Mutating a minibinder against a Paenibacillus DUF2877 protein

The starting design is a 94-residue helical minibinder set against a DUF2877 domain-containing protein from Paenibacillus. All structures and binding outcomes here are computed predictions, and none comes from an assay.

Target sequence: MPFAVHIDRESVDRIACRIRPGGRMAVEFREGALWLGERNVAVRLDNASVFCSMLSRSPADPRIRSANFRRFAALLSMYSGITGFGMSAVEVMDILRKDTARTELGQALIGCRTYLGCCDPSLQWRAVRPLIGYGAGLTPAGDDFLIGALGAGLYAGRVSAVIVSKLAERLAQHPDLTTDVSLEYLHYAVSGQFGSRVLEVLNALCCQMPTYVARAVWSLIGTGRTSGIDTALGIYCTIAKLEKEVSP

Starting binder sequence: GLSPEEQKEFMGEITRMKKGVEHLEKTVTKKAKKMGKGKRERVLKKLAEYMKRVSKIYSAAEKSTEGLEEKFNLLNENNNEFFDFLEKEDVELV

Computed backbone of the complex, before any changes:
């Protein structure tokens, strides 16, 4: 668990699966973050998203995490629509699983997770830039995907504060790359703020039994026309990479 | 009890899951055409049992808002059993 605040008791499991305003067990957010102890980020869902980061001392059981990931992937394969990338969810997952692609879009999807373990902000920017603003609508698919990928990376403790800070600077320098609405969501994401449904999936994958994973996933992928599935694929992108590192 | 908003949310999720199950049925049926006779028979039999359980639970959810959360949970348990079966038979969905 990557942060000083850790909630892993049975009552925490219920709270982690269900984000609620005013919960004493939830991490609290003010002006982008409420820091508890050293470098801890907390968000309280009063009128905003909740962010709950893992503590560095008590990681989730790897066997539970791997089982939850398999259920997550299986559930995403049930998505019957076309994603905001013009591909099925299975096609996107196949690209990410194989970690190779011939198309520019496929290469961008794979490349967005370069921030994992990377301390080079220029390499990070080159990797994520092609996804910013990609797609149609007020919340383009590329932005949703990046939000999910970053959320999973931060939740796993695999994205450094330096990388997050430099990404925030780059977004501020390039306000015209995407819509005003989506740019605001990207700024929230780099501040550790995510929607409650994103946080529920992240909590379930790391801490919960597979039945809780299913409920969280169905809630997320039902959001918007494609925003939910596009975000979930971003989460898959990061976790698929992390699972390969444990089980080459 | 569930609030009216919670009932709508669970019913919406159940409906999305039913569409997902129909999609999964098509995927598994297509893959089964390429399987050997024994594996194909086992997979198609399990798929039929899976679909029957989903239809029963979904029909109950359409008739009554009582226990919608429990019905949603039963559908997910049914999904997990089927996913476990597919893993044991080495049937890849991705």
């Amino acid at each position: 668990m990557p942060f000083a605040v850790h909630i892993d008791r049975e009552s925490v499991d219920r709270i982690a699966c269900r984000i609620r305003p005013g919960g004493r067990m939830a991490v609290e957010f003010r002006e982008g973050a409420l820091w508890l102890g050293e470098r801890n980020v907390a968000v309280r869902l009063d009128n905003a998203s909740v962010f709950c980061s893992m503590l560095s001392r008590s990681p989730a059981d790897p066997r539970i995490r791997s089982a939850n990931f398999r259920r997550f992937a299986a559930l995403l394969s049930m998505y019957s629509g076309i994603t905001g990338f013009g591909m099925s969810a299975v096609e996107v997952m196949d690209i990410l699983r194989k970690d190779t692609a011939r198309t520019e879009l496929g290469q961008a999807l794979i490349g967005c997770r370069t921030y994992l373990g990377c301390c080079d902000p220029s390499l990070q920017w080159r990797a994520v830039r092609p996804l910013i603003g990609y797609g149609a609508g007020l919340t383009p698919a590329g932005d949703d995907f990046l939000i999910g990928a970053l959320g999973a990376g931060l939740y796993a403790g695999r994205v450094s504060a330096v990388i997050v800070s430099k990404l925030a600077e780059r977004l501020a320098q390039h306000p015209d790359l995407t819509t005003d609405v989506s740019l605001e969501y990207l700024h929230y994401a780099v501040s550790g703020q995510f929607g409650s449904r994103v946080l529920e999936v992240l909590n379930a994958l790391c801490c919960q039994m597979p039945t809780y994973v299913a409920r969280a996933v169905w809630s997320l992928i039902g959001t918007g026309r494609t925003s939910g599935i596009d975000t979930a694929l971003g989460i898959y992108c990061t976790i698929a990479k992390l699972e390969k590192e444990v089980s080459p | 009890g569930l609030s009216p908003e919670e009932q709508k949310e669970f019913m919406g999720e159940i409906t999305r899951m039913k569409k997902g199950v129909e999609h999964l049925e098509k995927t598994v049926t297509k893959k089964a055409k390429k399987m050997g006779k024994g594996k194909r028979e086992r997979v198609l039999k399990k798929l039929a049992e899976y679909m029957k359980r989903v239809s029963k639970i979904y029909s109950a959810a359409e008739k009554s808002t009582e226990g919608l959360e429990e019905k949603f949970n039963l559908l997910n348990e049914n999904n997990n059993e089927f996913f476990d079966f597919l893993e044991k038979e080495d049937v890849e969905l991705v």

The binder lays helices 1 and 3 across a mostly helical face of the target. From helix 1, F10 rests on target R215, R16 on target W218 and G222, and M17 on W218. Binder H23 and L24 cover target M78, with H23 also reaching target S80.

From helix 3, E69 forms a salt bridge with target R215, and F72 lies against target R215 and W218. Binder N76 touches target A214 and hydrogen bonds to W218, while binder F83 sits among target R71, A74 and M78. Target R71 also makes a hydrogen bond to binder N80 and salt bridges to binder D84 and E87, and E87 pairs with target R70 too. In the binder's tail, V94 meets target M93.

A script picks the mutations. Each trial starts from the best design so far, the parent, and is compared with it.

Trial 1 is V21H, in helix 1, which leaves predicted affinity about as it is. The valine only grazes target M78, whereas the larger histidine lies against it. The added contact brings no evident benefit, and the parent keeps V21.

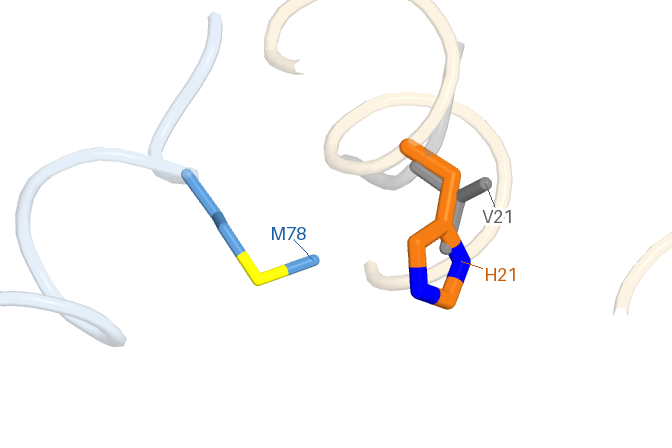
V21H beside target M78, with the old side chain in gray, the new one in orange and the target in blue. Here and below, any dashes link polar atoms that lie close in one sampled model; the description keeps to bonds found in a majority of the models.

Trial 2, variant R16K/N79D/F83Y/L93S, behaves in the prediction as a severely compromised binder. In the parent, R16 covers target W218 and G222 and F83 sits against target R71, A74 and M78, while N79 in helix 3 and L93 in the tail make only glancing contact. The variant cannot be placed reliably, so its contacts are unknown. Adding a hydroxyl to the packed ring at 83 could be costly, but no mutation can be singled out. All are dropped.

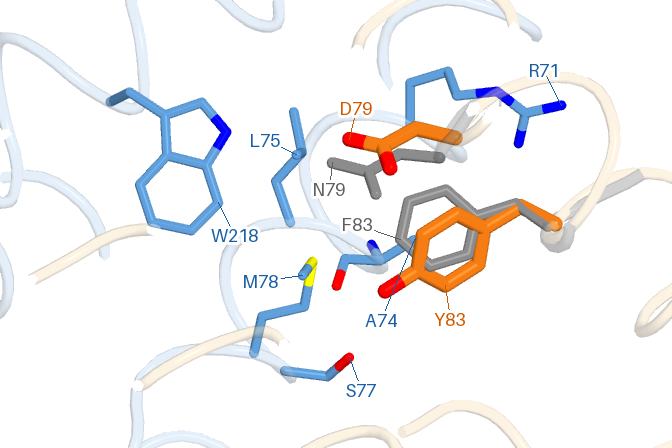
F83Y and N79D, with the variant overlaid on the parent's pose, near target R71, A74, M78 and W218.

Trial 3 combines E13M/G20A/L24R/F72M, and predicted affinity is flagged sharply down. Again there is no trustworthy pose. In the parent, E13 and G20 of helix 1 only brush target S219 and M78, respectively, whereas L24 rests on M78 and F72 on target R215 and W218. Putting a charge against the methionine or removing the aromatic ring beside the tryptophan could each explain the loss. The parent stands.

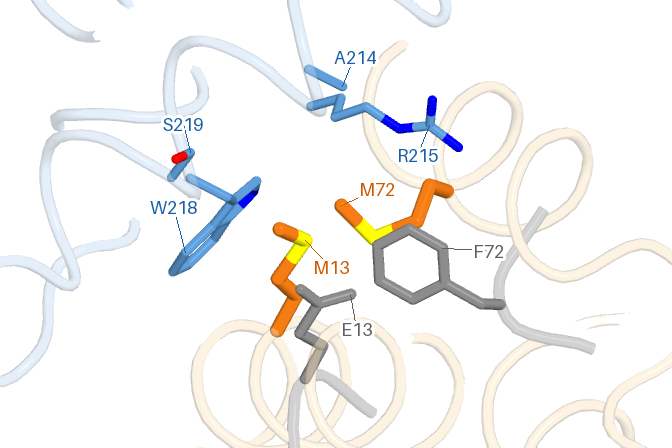
E13M and F72M with target A214, R215, W218 and S219.

Carrying F10A in trial 4, the binder is expected to attach about as firmly as the parent. The helix 1 phenylalanine lies on target R215, and alanine keeps no steady contact. That ring seems to contribute little here, but removing it gains nothing, so F10 stays.

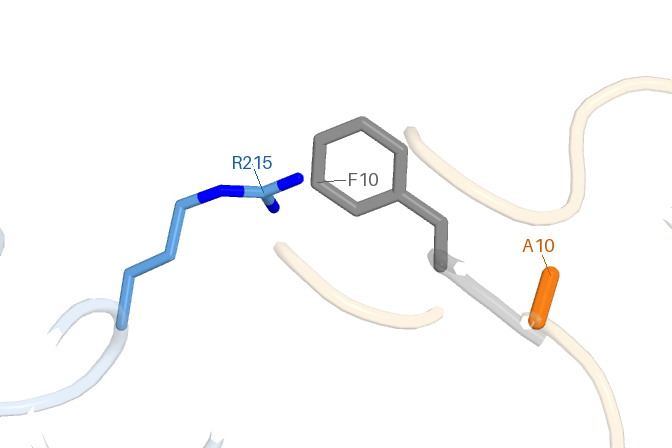
F10A next to target R215.

Trial 5 is N80S, in helix 3, which improves predicted affinity. The asparagine both hydrogen bonds to target R71 and presses against it, while serine keeps only the bond. A small, neutral side chain may satisfy the arginine with less crowding. N80S is carried forward.

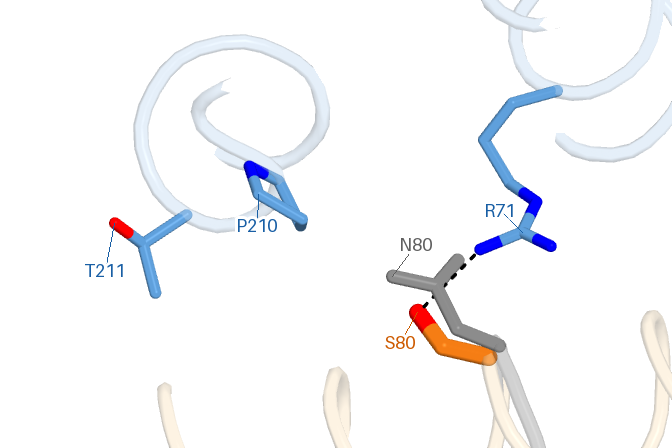
N80S with target R71, P210 and T211.

Trial 6, variant E92D, is modelled as an improved binder. The glutamate in the tail hardly reaches target R97, but aspartate forms a salt bridge with it, and binder V94 gains packing against target D94 and R97. The charge is unchanged, so the shorter side chain probably offers better geometry and helps the tail settle. E92D joins N80S in the parent.

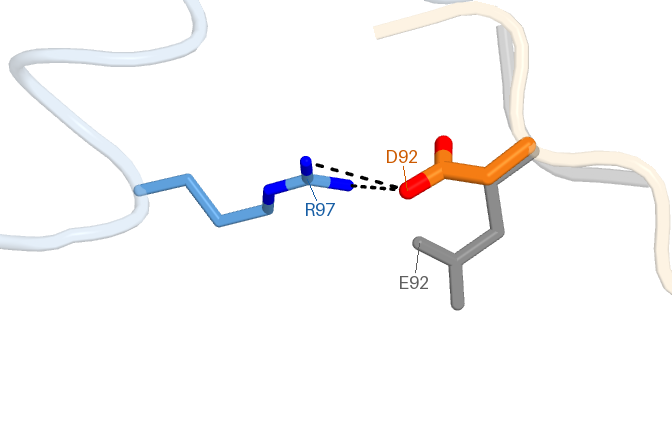
E92D next to target R97.

Trial 7 combines F10Y/E13L/N76D/E77K, and predicted affinity is flagged up. In helix 1, Y10 still lies on target R215 and adds a hydrogen bond to it. L13 packs against target W218 and S219, where glutamate only skimmed S219. In helix 3, D76 stays on target A214 but loses the hydrogen bond to W218, and position 77 has no steady contact before or after.

Elsewhere, binder R16 gains a hydrogen bond to the backbone of target W218, and binder F72 reaches target A214. Binder F83 and D84 let go of target R71, and binder L93 of target A74. Nonpolar cover for the tryptophan and the new hydrogen bonds plausibly outweigh these losses, although the credit belongs to the set. All four mutations enter the parent.

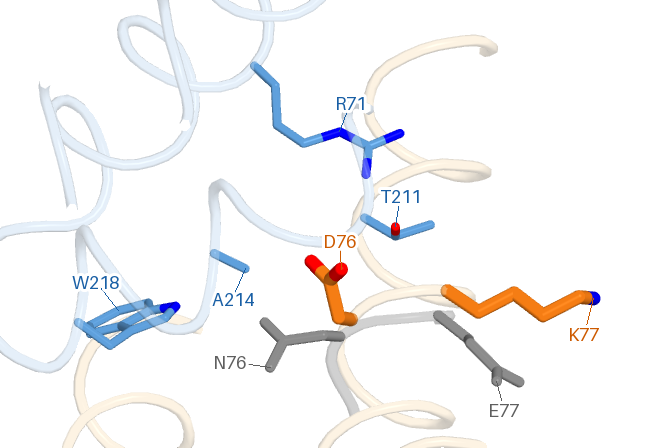
N76D and E77K with target R71, T211, A214 and W218.

Carrying E9D/R16K/K19D/G20P in trial 8, all in helix 1, the binder is expected to attach less firmly. The parent's E9 has a salt bridge to target R215, which D9 lacks. K16 gives up the arginine's hydrogen bond and packing at target W218 and only grazes G222, and binder L13 leaves target S219. Position 19 remains at the fringe of target S80. P20 adds packing on target M78 and W218, but proline tends to distort a helix. That strain and the lost contacts are both possible causes, and the set is dropped.

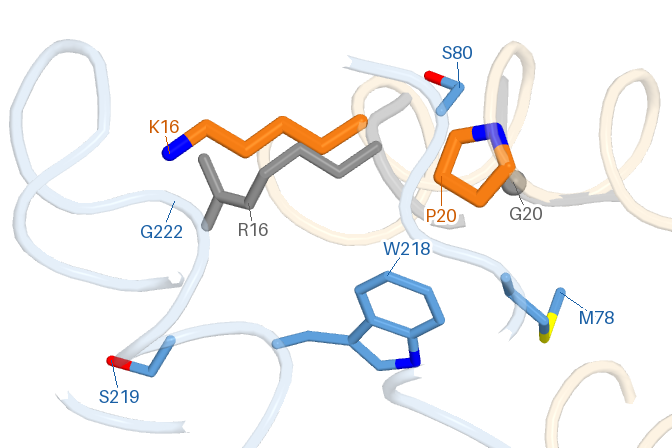
R16K and G20P with target M78, S80, W218, S219 and G222.

Trial 9 is G1S/M17R/K37E/S80D, which weakens predicted affinity. Position 1 at the binder's N terminus and 37 in helix 2 have no steady target contact in either form. R17 rests on target W218 as methionine did, and D80 replaces the serine's hydrogen bond to target R71 with a salt bridge and packing. The pose shifts: binder E69 pairs with target R215 in place of E9, binder F83 and D84 return to R71, and binder L13 comes off target W218 and S219. The new salt bridges may not repay the lost helix 1 contacts. The parent is retained.

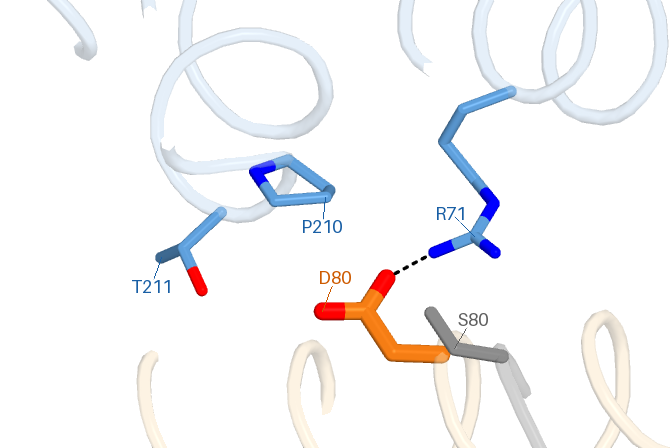
S80D with target R71, P210 and T211.

Trial 10, variant M17V/F72H/F83W/L93E, is computed to be a much poorer binder. No dependable pose emerges. In the parent, M17 and F72 both touch target W218, F83 lies on target A74, L75 and M78, and L93 skims target S77 and V90. A more polar ring at 72 or a bulkier one at 83 may fit these nonpolar patches badly, though the other mutations could also matter. None is kept.

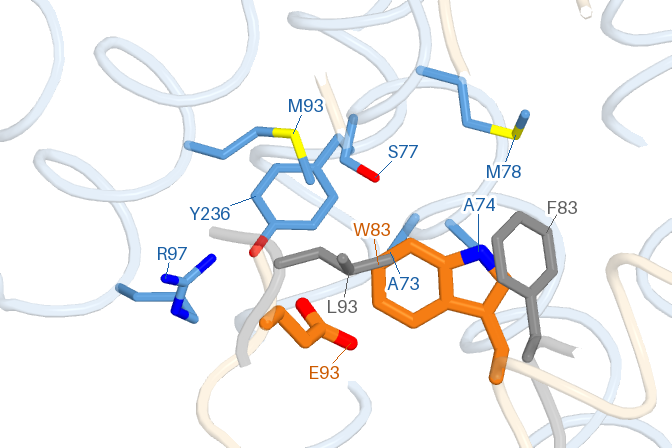
F83W and L93E amid target residues including A74, S77, M78, M93 and R97.

Trial 11 takes E9D alone, and predicted affinity is essentially flat. The shorter acid again loses the salt bridge to target R215, so that bridge appears dispensable. The decline in trial 8 therefore more likely involves R16K, K19D or G20P. The parent keeps E9.

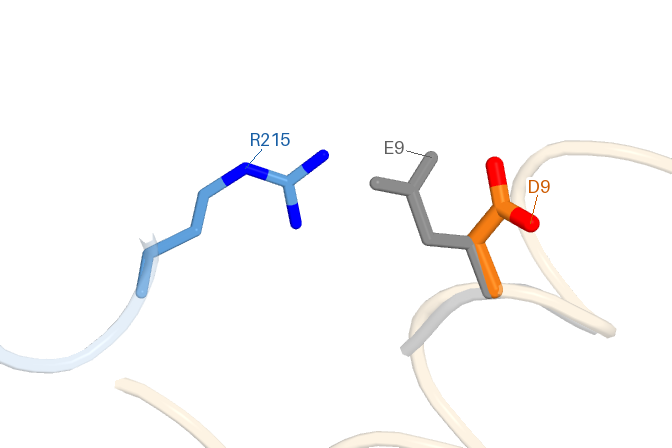
E9D next to target R215.

Carrying V21W in trial 12, the binder is expected to hold on with about equal firmness. In this parent V21 rests against target M78, while tryptophan, despite its size, scarcely touches it. As in trial 1, contact from this position seems to matter little. V21 stays.

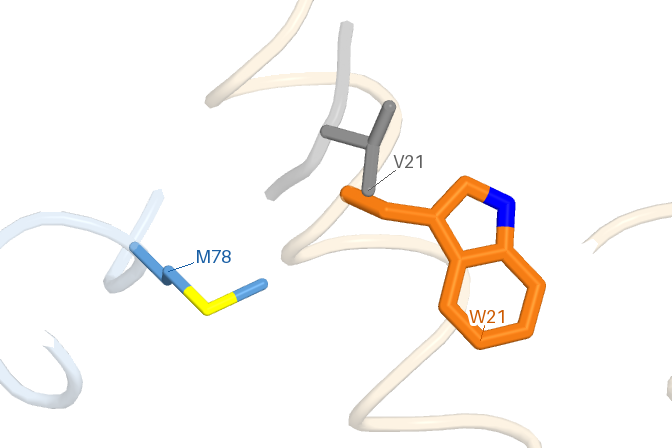
V21W beside target M78.

Trial 13 is M17W, which leaves predicted affinity roughly unchanged. The tryptophan keeps the methionine's contact with target W218 and extends to A214. There is apparently room for a large ring at this point of helix 1, but no reward for it. M17 stays.

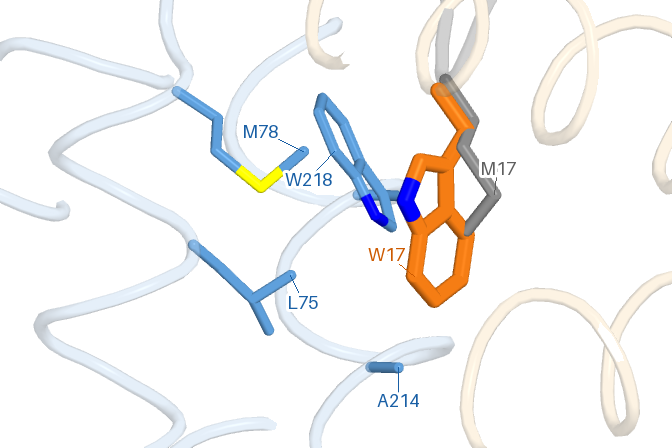
M17W with target L75, M78, A214 and W218.

Trial 14, variant M17W/F83Y/L93Q/V94N, is modelled as a far weaker binder. W17 spreads over target L75, M78, A214 and W218. Y83 stays on target A74 and hydrogen bonds to its backbone, but loses the phenylalanine's packing on L75 and M78. In the tail, Q93 is as peripheral as the leucine was, and N94 only brushes target M93, D94 and R97, where valine packed. Since M17W alone is neutral, the more polar residues at 83, 93 and 94 are the likelier cause, though W17 may also compete with Y83 for space. The set is dropped.

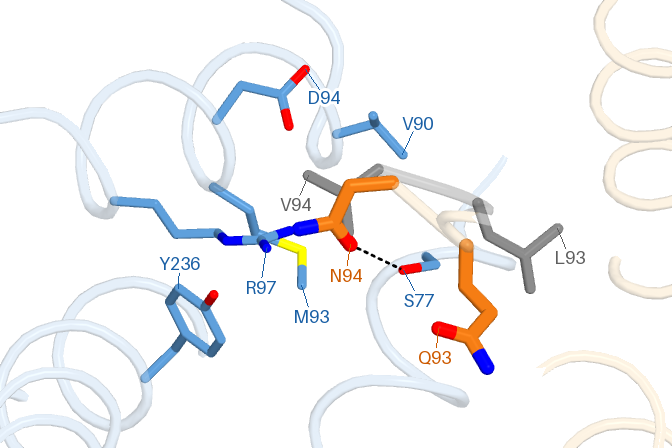
V94N and L93Q with target S77, V90, M93, D94, R97 and Y236.

Trial 15 is E22K, and predicted affinity is about level. Neither side chain at this helix 1 position makes steady contact with the target, which probably explains why reversing the charge has little effect. The parent keeps E22.

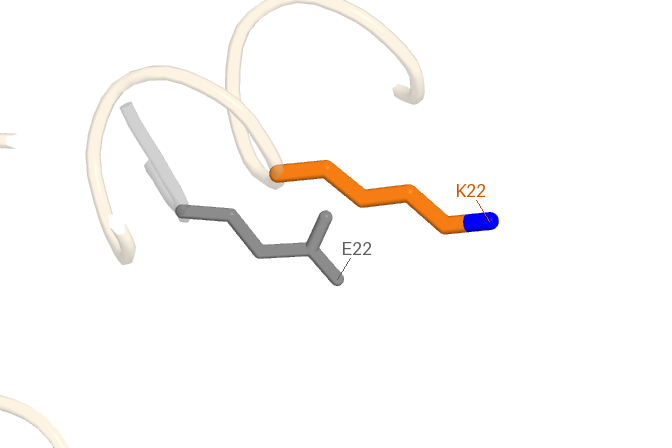
E22K, with no target residue near enough to draw.

The best design overall is the one from trial 7, carrying F10Y/E13L/N76D/E77K/N80S/E92D. It is predicted to bind far better than the starting design, and its interface is modelled with confidence.

Final binder sequence: GLSPEEQKEYMGLITRMKKGVEHLEKTVTKKAKKMGKGKRERVLKKLAEYMKRVSKIYSAAEKSTEGLEEKFNLLDKNNSEFFDFLEKEDVDLV

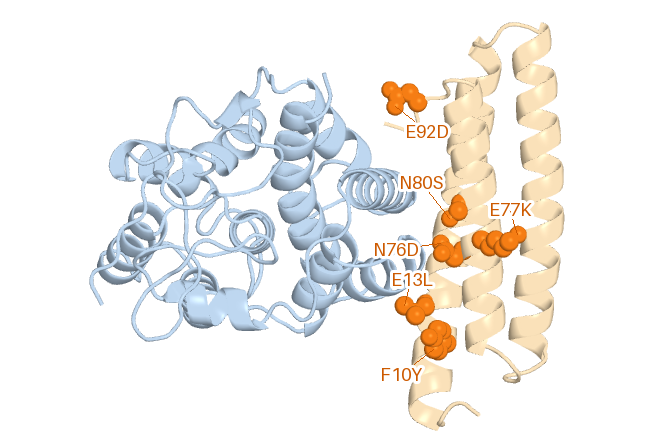
The whole final complex, with the target in pale blue, the binder in pale orange and the side chains that differ from the start as orange spheres.

The predictions favor a binder that covers two largely nonpolar patches on this target. Around target W218 and A214, they favor hydrophobic side chains at binder 13, 17 and 72 (leucine, methionine or tryptophan, and phenylalanine), with arginine at 16 bonding to the target backbone and tyrosine at 10 bonding to target R215. Around target A74, L75 and M78, they favor keeping binder F83 and L24. Most of these preferences are inferred from grouped mutations. The clearest single gains are short polar side chains facing target arginines: serine at binder 80 for R71, and aspartate at binder 92 for R97, with V94 packed nearby.

Binder positions 9, 21 and 22 tolerate the substitutions tried, and extra bulk at 17 or 21 adds no predicted affinity. The predictions disfavor combinations that replace binder R16 and G20, put charges at 17 and 80, or make the end of the tail polar. Every variant that replaces F72 or F83 is predicted to bind far worse. Other mutations always accompany those changes, including one at L93 whenever F83 is altered, but the cautious choice is to keep both phenylalanines.